User: The target is the DUF4258 domain-containing protein from Actinomycetota: MWETADPDGREVILEQAGWLHIIRRHPYIGVAPEDVVAVIARPDERIPGRDADEEWYYRRGLGPSVWIRVVVHYEHGRGLIVTAFPRRSLP

The starting antibody Fv, numbered sequentially along each chain, is: VH: EVQLVQSGAEVKKPGSSVKVSCKASGGSFRKSTTSWVRQAPGQGLEWMGAINPARAKINYAQKFQGRVTITADESTSTAYMELSSLRSEDTAVYYCARSVFASASMAYWGQGTLVTVSS VL: NFMLTQPHSVSESPGKTVTISCTRSSGKISYYFVQWYQQRPGSAPTTVIYENNKRPSGVPDRFSGSIDSSSNSASLTISGLKTEDEADYYCQSVDPRLQDTIFGGGTKLTVL

Predicted complex (target, then binder):
């Protein structure tokens, strides 16, 4: 399990099962789990996700594409990283 | 059920190129990763590279960078591996293998294609 | 770069249990999925374990996979050995930073 804080000071975690889910879908993602949590701590962009409890975190130049997106779901002021994948552009 | 059928054995001279085909039936060709793996006589398995058409993503093993080209034709559900500047050390059985979706696990394997490089 | 190290050969009697190890040289074995492939002489490989410990349909439950973080290794365990289990076995994992897939060197299993 990997832990960090988002820019608002909220705890955000990546669980082992969550990491294995990411690499099942993106086995060549070009990053390690520590890099994924580092995006949360120091993002280049933060964008609201699909609902109020979901936020999208972006870092430029990490991995095989222009951006990496890390998706966080928040519950009770704590975040869970649910996925990460490469993107060519912001939304 | 997924089946992979490869092109037939080839005999090549040093310095030439070979292009091996791998035709898939069943499953989702576009969303699946196809890997190329070779095995020299009496040796172990060696990954060469992989392609996932849906992600427009091609990965090559460092050892083969610059000599291997991996492509896919979605209209025929066929993947190709071309190895150039052949040497005698390239004599091997060449396998294609296909994952379930984008996974790196190689769930289905072709029958293999023997490529012999000799003068 | 990392390597996956397997014993060159193992042998055991029918009905017994064998364990084949796969040790990762750098990075953590638990970070990435490990697959196991069986190759009988003259045949293409087939998958016996995927995603550390899962069996494809048709693979008997006497085949199992495990991860040991303390030794940084994966293991394939075959119980109730049968003569048909005599084959070469390969472990496989990925390095997503290098965008590369690595096979272990292979283990010849002899059933005597």
């Amino acid at each position: 399990m990997w832990e960090t804080a988002d820019p608002d000071g909220r705890e955000v975690i990546l669980e082992q099962a969550g990491w294995l889910h990411i690499i099942r879908r993106h086995p060549y993602i070009g990053v390690a789990p520590e890099d994924v949590v580092a995006v949360i701590a120091r993002p280049d962009e933060r964008i609201p996700g699909r609902d109020a409890d979901e936020e999208w975190y972006y870092r430029r130049g990490l991995g095989p594409s222009v951006w990496i997106r890390v998706v966080v779901h928040y519950e009770h002021g704590r975040g869970l990283i649910v996925t990460a994948f490469p993107r060519r552009s912001l939304p | 059920e997924v089946q992979l059928v490869q092109s037939g054995a080839e005999v090549k001279k040093p310095g030439s190129s070979v292009k091996v085909s791998c035709k898939a039936s069943g499953g989702s060709f576009r969303k699946s990763t196809t890997s190329w793996v070779r095995q020299a006589p009496g040796q172990g398995l060696e990954w060469m590279g992989a392609i996932n058409p849906a992600r427009a993503k091609i990965n090559y093993a460092q050892k083969f960078q610059g000599r291997v080209t991996i492509t896919a034709d979605e209209s025929t559900s066929t993947a190709y591996m071309e190895l150039s500047s052949l040497r005698s050390e390239d004599t091997a059985v060449y396998y294609c293998a296909r994952s379930v979706f984008a996974s790196a696990s190689m769930a289905y394997w072709g029958q293999g294609t023997l490529v012999t490089v000799s003068s | 770069n990392f390597m996956l190290t397997q014993p060159h050969s193992v042998s055991e009697s029918p009905g017994k249990t064998v364990t084949i190890s796969c040790t990762r040289s750098s990075g953590k074995i638990s970070y990435y999925f490990v697959q196991w492939y069986q190759q009988r002489p003259g045949s293409a490989p087939t998958t016996v374990i995927y995603e550390n410990n899962k069996r494809p349909s048709g693979v008997p439950d006497r085949f199992s996979g495990s991860i040991d973080s303390s030794s940084n290794s994966a293991s394939l365990t075959i119980s109730g050995l049968k003569t048909e289990d005599e084959a070469d076995y390969y472990c496989q994992s990925v390095d997503p930073r290098l965008q590369d897939t690595i096979f272990g060197g292979g283990t010849k299993l002899t059933v005597l």

Expert: All structures and binding outcomes here are predicted from modeled complexes, not measured.

User: With H: and L: marking the binder's heavy and light chains, and target residues unprefixed, what does L:Y32R do?

Expert: Predicted affinity decreases. L:Tyr32, in CDR-L1, lies against Trp19 and Ile23, whereas the arginine candidate has no reliable pose. A flexible, charged side chain probably suits this hydrophobic patch less than a ring does.

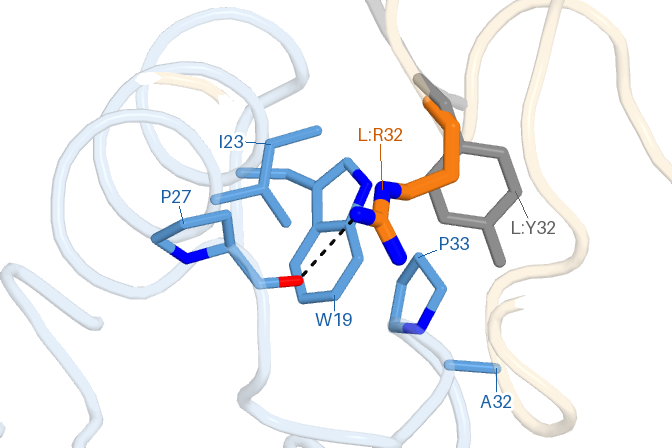
L:Y32R near Trp19 and Ile23, with the old side chain gray, the new one orange and target residues blue. Here and below, any dashes link polar atoms that lie close in one sampled model; the text follows the consensus of the predictions, so the two can differ.

User: What about L:F33Y, next door?

Expert: It also decreases predicted affinity. L:Phe33 rests on Leu20, Ile23 and Arg24, and with tyrosine the complex cannot be modeled with confidence. The only addition is a hydroxyl, which may be costly to bury there.

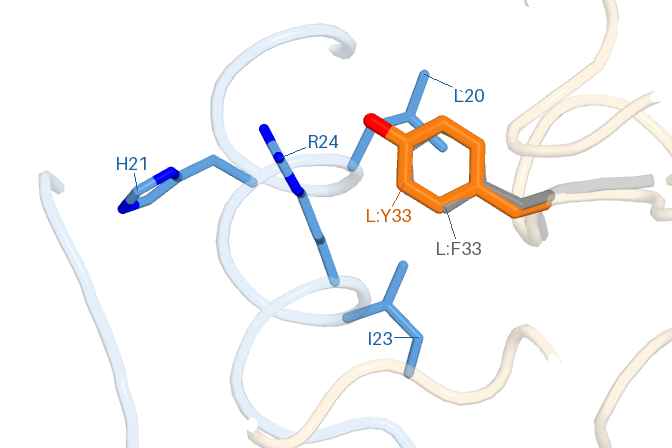
L:F33Y beside Leu20, Ile23 and Arg24.

User: How does H:A50L fare in CDR-H2?

Expert: Predicted affinity increases, and this candidate becomes the template, the design on which further substitutions are made. Neither residue touches the target steadily, and H:Arg55 stops packing against His26, so the contacts do not explain the gain.

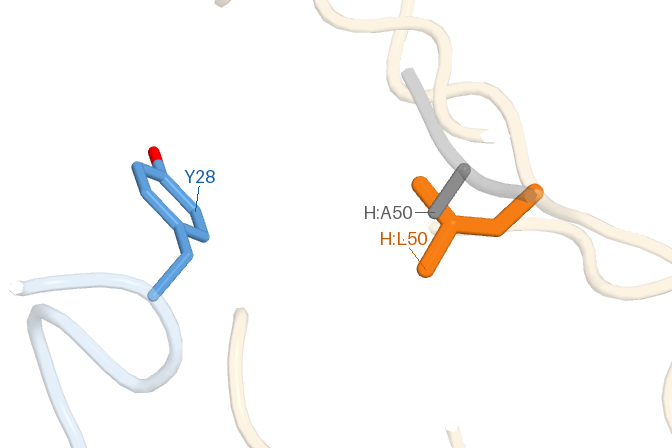
H:A50L with the target's Tyr28.

User: Suppose H:K57L, H:A102M, L:Y31L and L:R97F come together?

Expert: Predicted affinity decreases sharply, and no dependable pose emerges. In the template, L:Tyr31 packs against Trp2, Pro33 and Glu34 and hydrogen-bonds to Glu34, while the other three positions touch little or nothing. Losing that ring is a plausible cause, but the four effects cannot be separated.

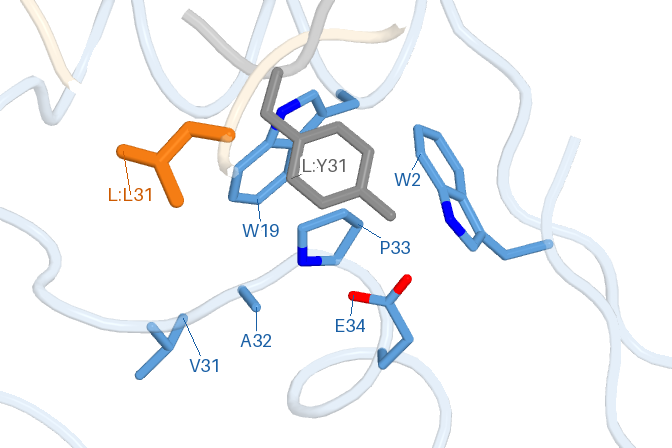
L:Y31L among Trp2, Trp19, Pro33 and Glu34.

User: And H:R55L, H:S103Y, L:Y31R and L:Y32F?

Expert: This set brings a large decrease in predicted affinity and leaves the binder's placement uncertain. The two heavy-chain residues only graze the target in the template, whereas both tyrosines pack against it. Disturbing CDR-L1 may therefore matter most, though a bulky ring at H:103 could also interfere.

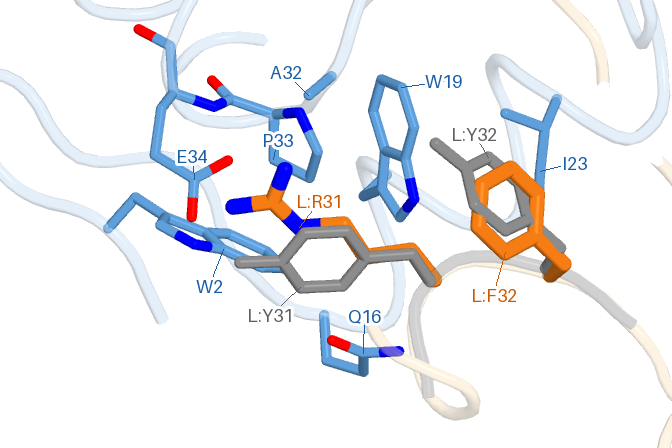
L:Y31R and L:Y32F laid onto the template's pose, near Trp2, Trp19, Ile23 and Glu34.

User: What does H:R55L do alone?

Expert: Predicted affinity is about the same, so the template stays. Arginine at this CDR-H2 position only brushes Arg25, and leucine only brushes Arg88. By itself, this substitution does not account for the previous loss.

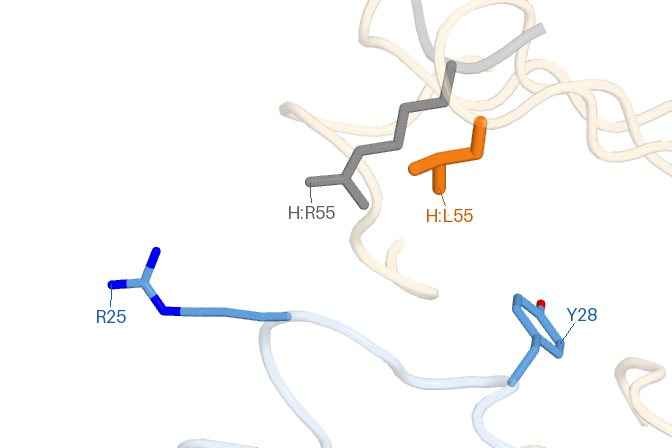
H:R55L near Arg25 and Tyr28.

User: What happens with L:F33Y now that H:Leu50 is present?

Expert: Predicted affinity decreases, this time steeply. Phenylalanine's packing with Leu20, Ile23 and Arg24 again gives way to an unreliable pose. The hydroxyl appears unwelcome in both backgrounds.

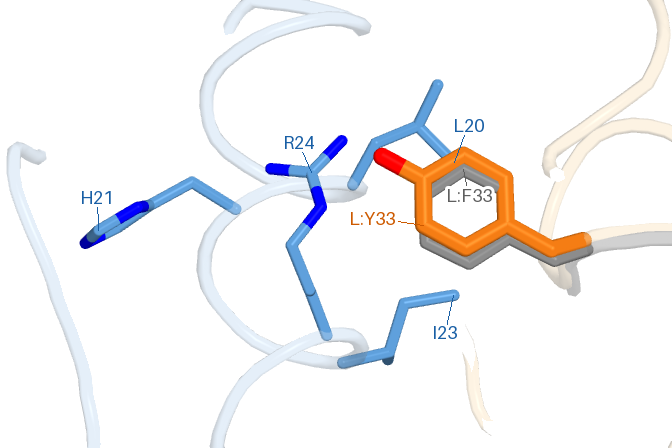
L:F33Y laid onto the template's pose beside Leu20, Ile23 and Arg24.

User: How about H:R55Q?

Expert: Predicted affinity increases, making this the template. Glutamine has no steady contact where arginine grazed Arg25, but elsewhere L:Tyr32 regains packing against Trp19. Removing a positive charge near Arg25 may help, yet leucine does that without a gain, so glutamine's polarity or shape presumably matters too.

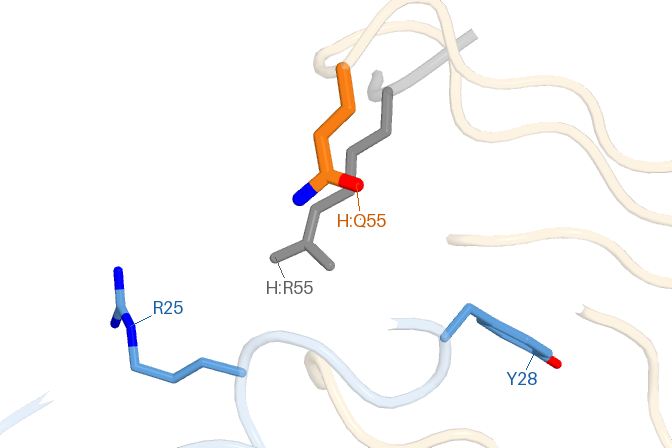
H:R55Q near Arg25 and Tyr28.

User: What does H:A102I do in CDR-H3?

Expert: It decreases predicted affinity. Isoleucine skims Arg24, Arg25 and Pro27 just as alanine does, so the contacts offer no clear reason. Its branched bulk earns no extra packing and might strain the loop.

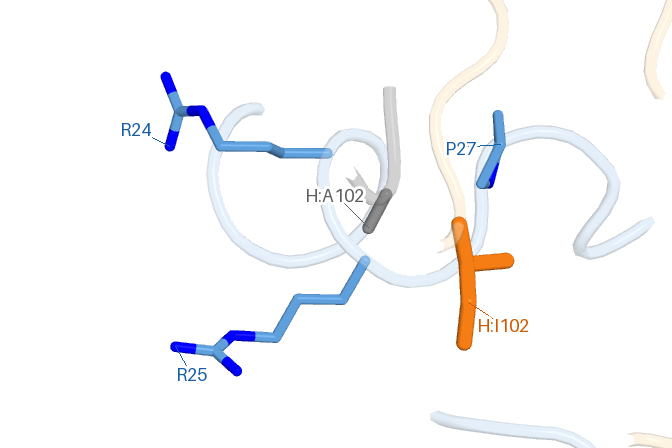
H:A102I facing Arg24, Arg25 and Pro27.

User: And L:S30D in CDR-L1?

Expert: Predicted affinity decreases here too. Both residues hydrogen-bond to Gln16 through their backbone, leaving the loss unexplained by contacts. One possibility is that aspartate brings a charge to the interface with nothing to pair it.

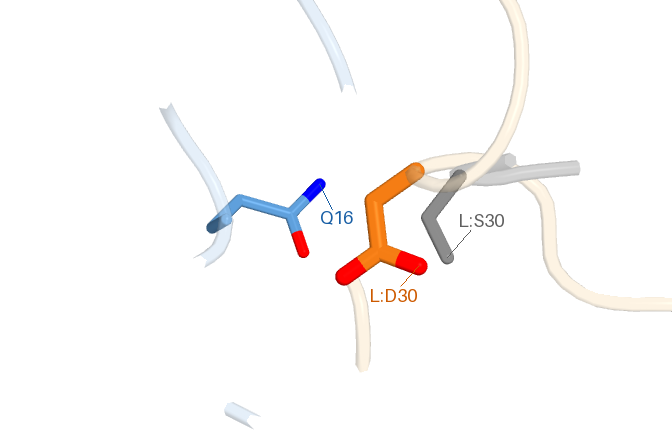
L:S30D next to Gln16.

User: How does L:Y32F fare on its own?

Expert: The result is a decrease in predicted affinity. Phenylalanine keeps the packing against Trp19 and Ile23 but cannot make the hydrogen bond that tyrosine forms with the Val31 backbone in this template. That suggests the hydroxyl is useful here, unlike at L:33.

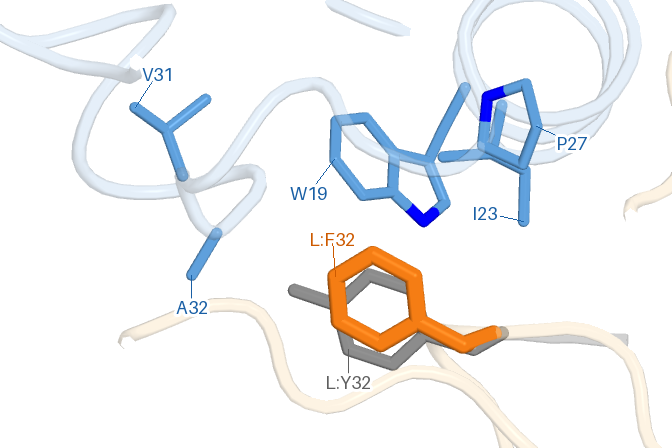
L:Y32F with Trp19, Ile23 and Val31.

User: What about L:Y31H?

Expert: Predicted affinity decreases. Histidine still meets Trp2 and Pro33 and keeps the backbone hydrogen bond to Trp19, but it loses packing with Ala32 and Glu34 and the hydrogen bond to Glu34. The smaller, more polar ring probably covers this surface less well.

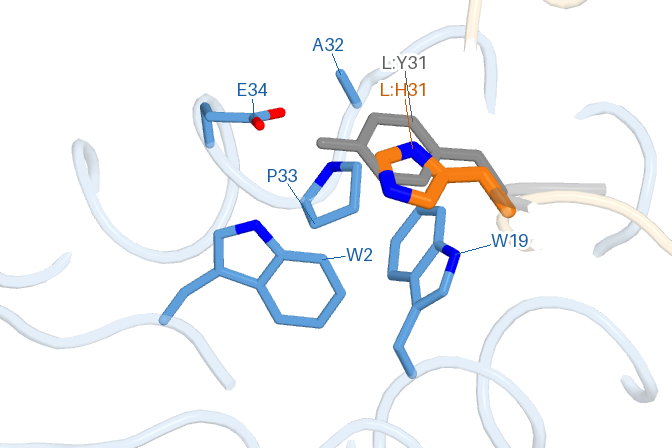
L:Y31H among Trp2, Trp19, Ala32, Pro33 and Glu34.

User: What does L:P96S do in CDR-L3?

Expert: Predicted affinity increases greatly, and this candidate becomes the template. Proline simply rests against Gly30, whereas serine hydrogen-bonds to that residue's backbone. Serine has an amide hydrogen and a hydroxyl that proline lacks, and it frees the loop, which likely suits an exposed stretch of target backbone. The gain comes even though H:Ala104 loses its packing with Tyr28.

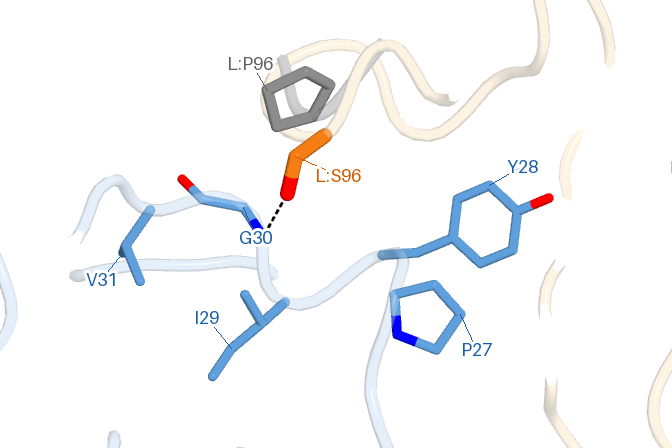
L:P96S along the target stretch from Pro27 to Val31.

User: How do H:S103Q, H:A104V, L:E51W and L:T101M fare together?

Expert: Predicted affinity decreases heavily, with no trustworthy pose. In the template, L:Glu51 in CDR-L2 forms a salt bridge with Arg24 and L:Thr101 hydrogen-bonds to Tyr28, while H:Ala104 sits against Pro27 and H:Ser103 grazes Arg24 and Pro27. Lost polar pairing and crowding by larger side chains could both contribute, but no single substitution can be blamed.

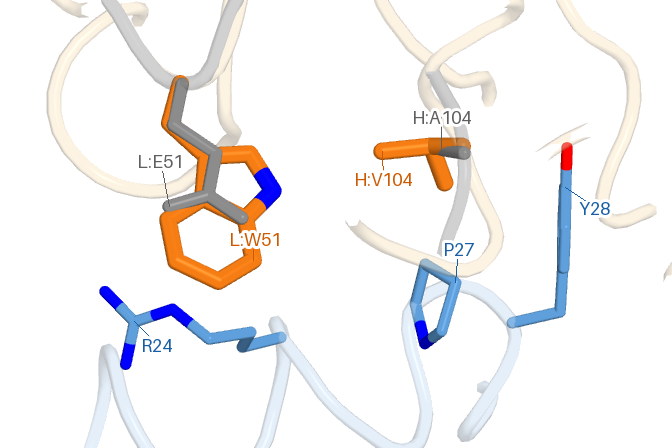
L:E51W and H:A104V laid onto the template's pose near Arg24, Pro27 and Tyr28.

User: And H:L50A, H:A56D, H:F101D and L:D100V together?

Expert: Predicted affinity increases, and all four enter the template, returning H:50 to alanine. H:Asp56 forms a salt bridge with Arg88 and H:Asp101 lightly touches Arg24, where their predecessors had no steady contact. H:50 still packs against Tyr28, and L:100 still grazes it.

Elsewhere, H:Trp47 and H:Asn59 gain packing with Tyr28, and H:Gln55 hydrogen-bonds to the Arg25 backbone. Meanwhile L:Tyr32 loses its Trp19 and Val31 contacts, and L:Val94 its packing with Tyr28. Acids facing arginines are a plausible explanation, although the gain belongs to the whole set.

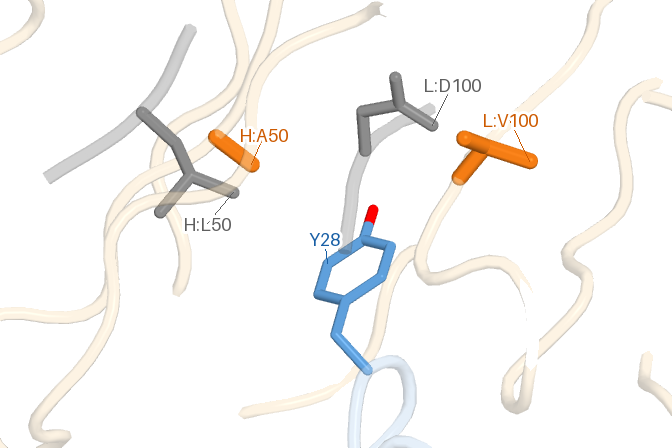
H:L50A and L:D100V around Tyr28.

User: What about L:R97K in CDR-L3?

Expert: Predicted affinity holds roughly steady, and the template keeps arginine. Lysine preserves the salt bridge with Asp35 and adds packing against Gly30 and Val31 to no evident benefit. Either positive side chain seems to serve.

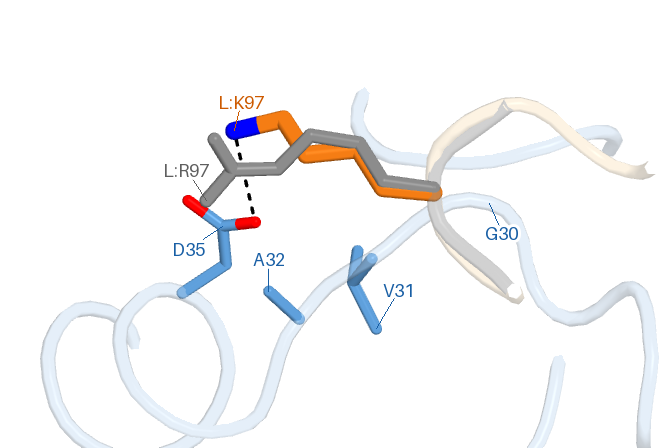
L:R97K near Gly30, Val31 and Asp35.

User: How does L:F33W fare?

Expert: There is little change in predicted affinity, so phenylalanine stays. Tryptophan keeps Leu20 and Arg24, trading Ile23 packing for a hydrogen bond to the Leu20 backbone, while H:Gln55 gains one to His26. Since a larger ring fits, tyrosine's trouble probably lies in where its hydroxyl points more than in overall size.

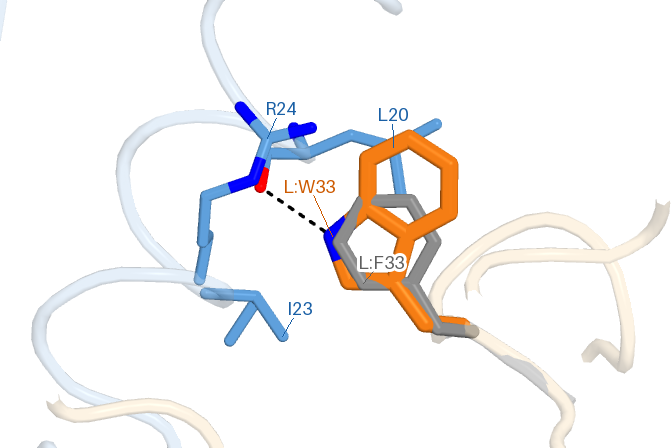
L:F33W beside Leu20, Ile23 and Arg24.

User: What about L:Y31F, L:R97K, L:Q99R and L:V100T together?

Expert: Predicted affinity is essentially unchanged, and the template stands. L:Phe31 keeps its packing with Trp2 and Pro33 but loses the Glu34 contacts and a hydrogen bond to Trp2. L:Arg99 gives up glutamine's bond to the Tyr28 backbone and reaches Pro64, L:Lys97 still pairs with Asp35, and L:Thr100 remains marginal. L:Ser96 gains packing with Trp19, while H:Gln55 loses its bond to Arg25. The added packing may offset the lost hydrogen bonds.

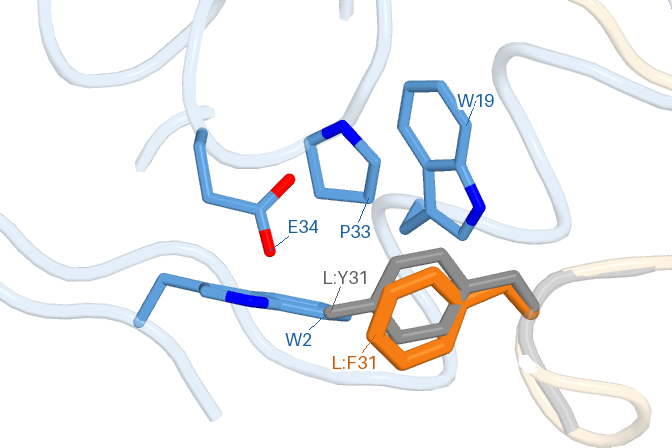
L:Y31F among Trp2, Trp19, Pro33 and Glu34.

User: Which candidate ranks highest overall?

Expert: It is the one carrying H:R55Q, H:A56D, H:F101D, L:P96S and L:D100V, with a confidently modeled interface and predicted affinity far above that of the starting design.

Its sequence is: VH: EVQLVQSGAEVKKPGSSVKVSCKASGGSFRKSTTSWVRQAPGQGLEWMGAINPAQDKINYAQKFQGRVTITADESTSTAYMELSSLRSEDTAVYYCARSVDASASMAYWGQGTLVTVSS VL: NFMLTQPHSVSESPGKTVTISCTRSSGKISYYFVQWYQQRPGSAPTTVIYENNKRPSGVPDRFSGSIDSSSNSASLTISGLKTEDEADYYCQSVDSRLQVTIFGGGTKLTVL

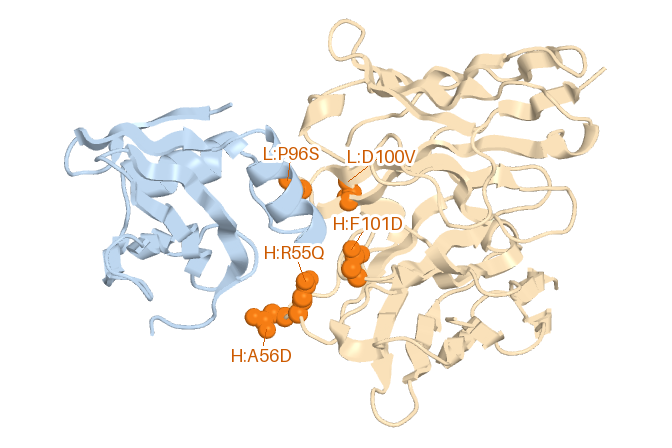
The whole complex, with the target pale blue, the binder pale orange and side chains that differ from the start as orange spheres.

User: What does this target want from a binder?

Expert: The predictions favor an aromatic CDR-L1 over Trp2, Pro33 and the helix carrying Trp19, Leu20 and Ile23. That means tyrosine at L:31, with phenylalanine tolerated in one combination, tyrosine at L:32, and phenylalanine or tryptophan at L:33.

In CDR-L3 they favor serine at L:96, bonding to the target backbone at Gly30 and Val31, and arginine or lysine at L:97 opposite Asp35. Tyr28 is held by L:Gln99 and L:Thr101 together with H:Trp47, H:Ala50 and H:Asn59. Near the target's arginines, the best model has neutral, polar H:Gln55, small residues from H:102 to H:104, and the acids L:Glu51 and H:Asp56 paired with Arg24 and Arg88, though support for those acids comes only from combined substitutions.

The predictions disfavor histidine at L:31, arginine or phenylalanine at L:32, tyrosine at L:33, aspartate at L:30, proline at L:96 and isoleucine at H:102.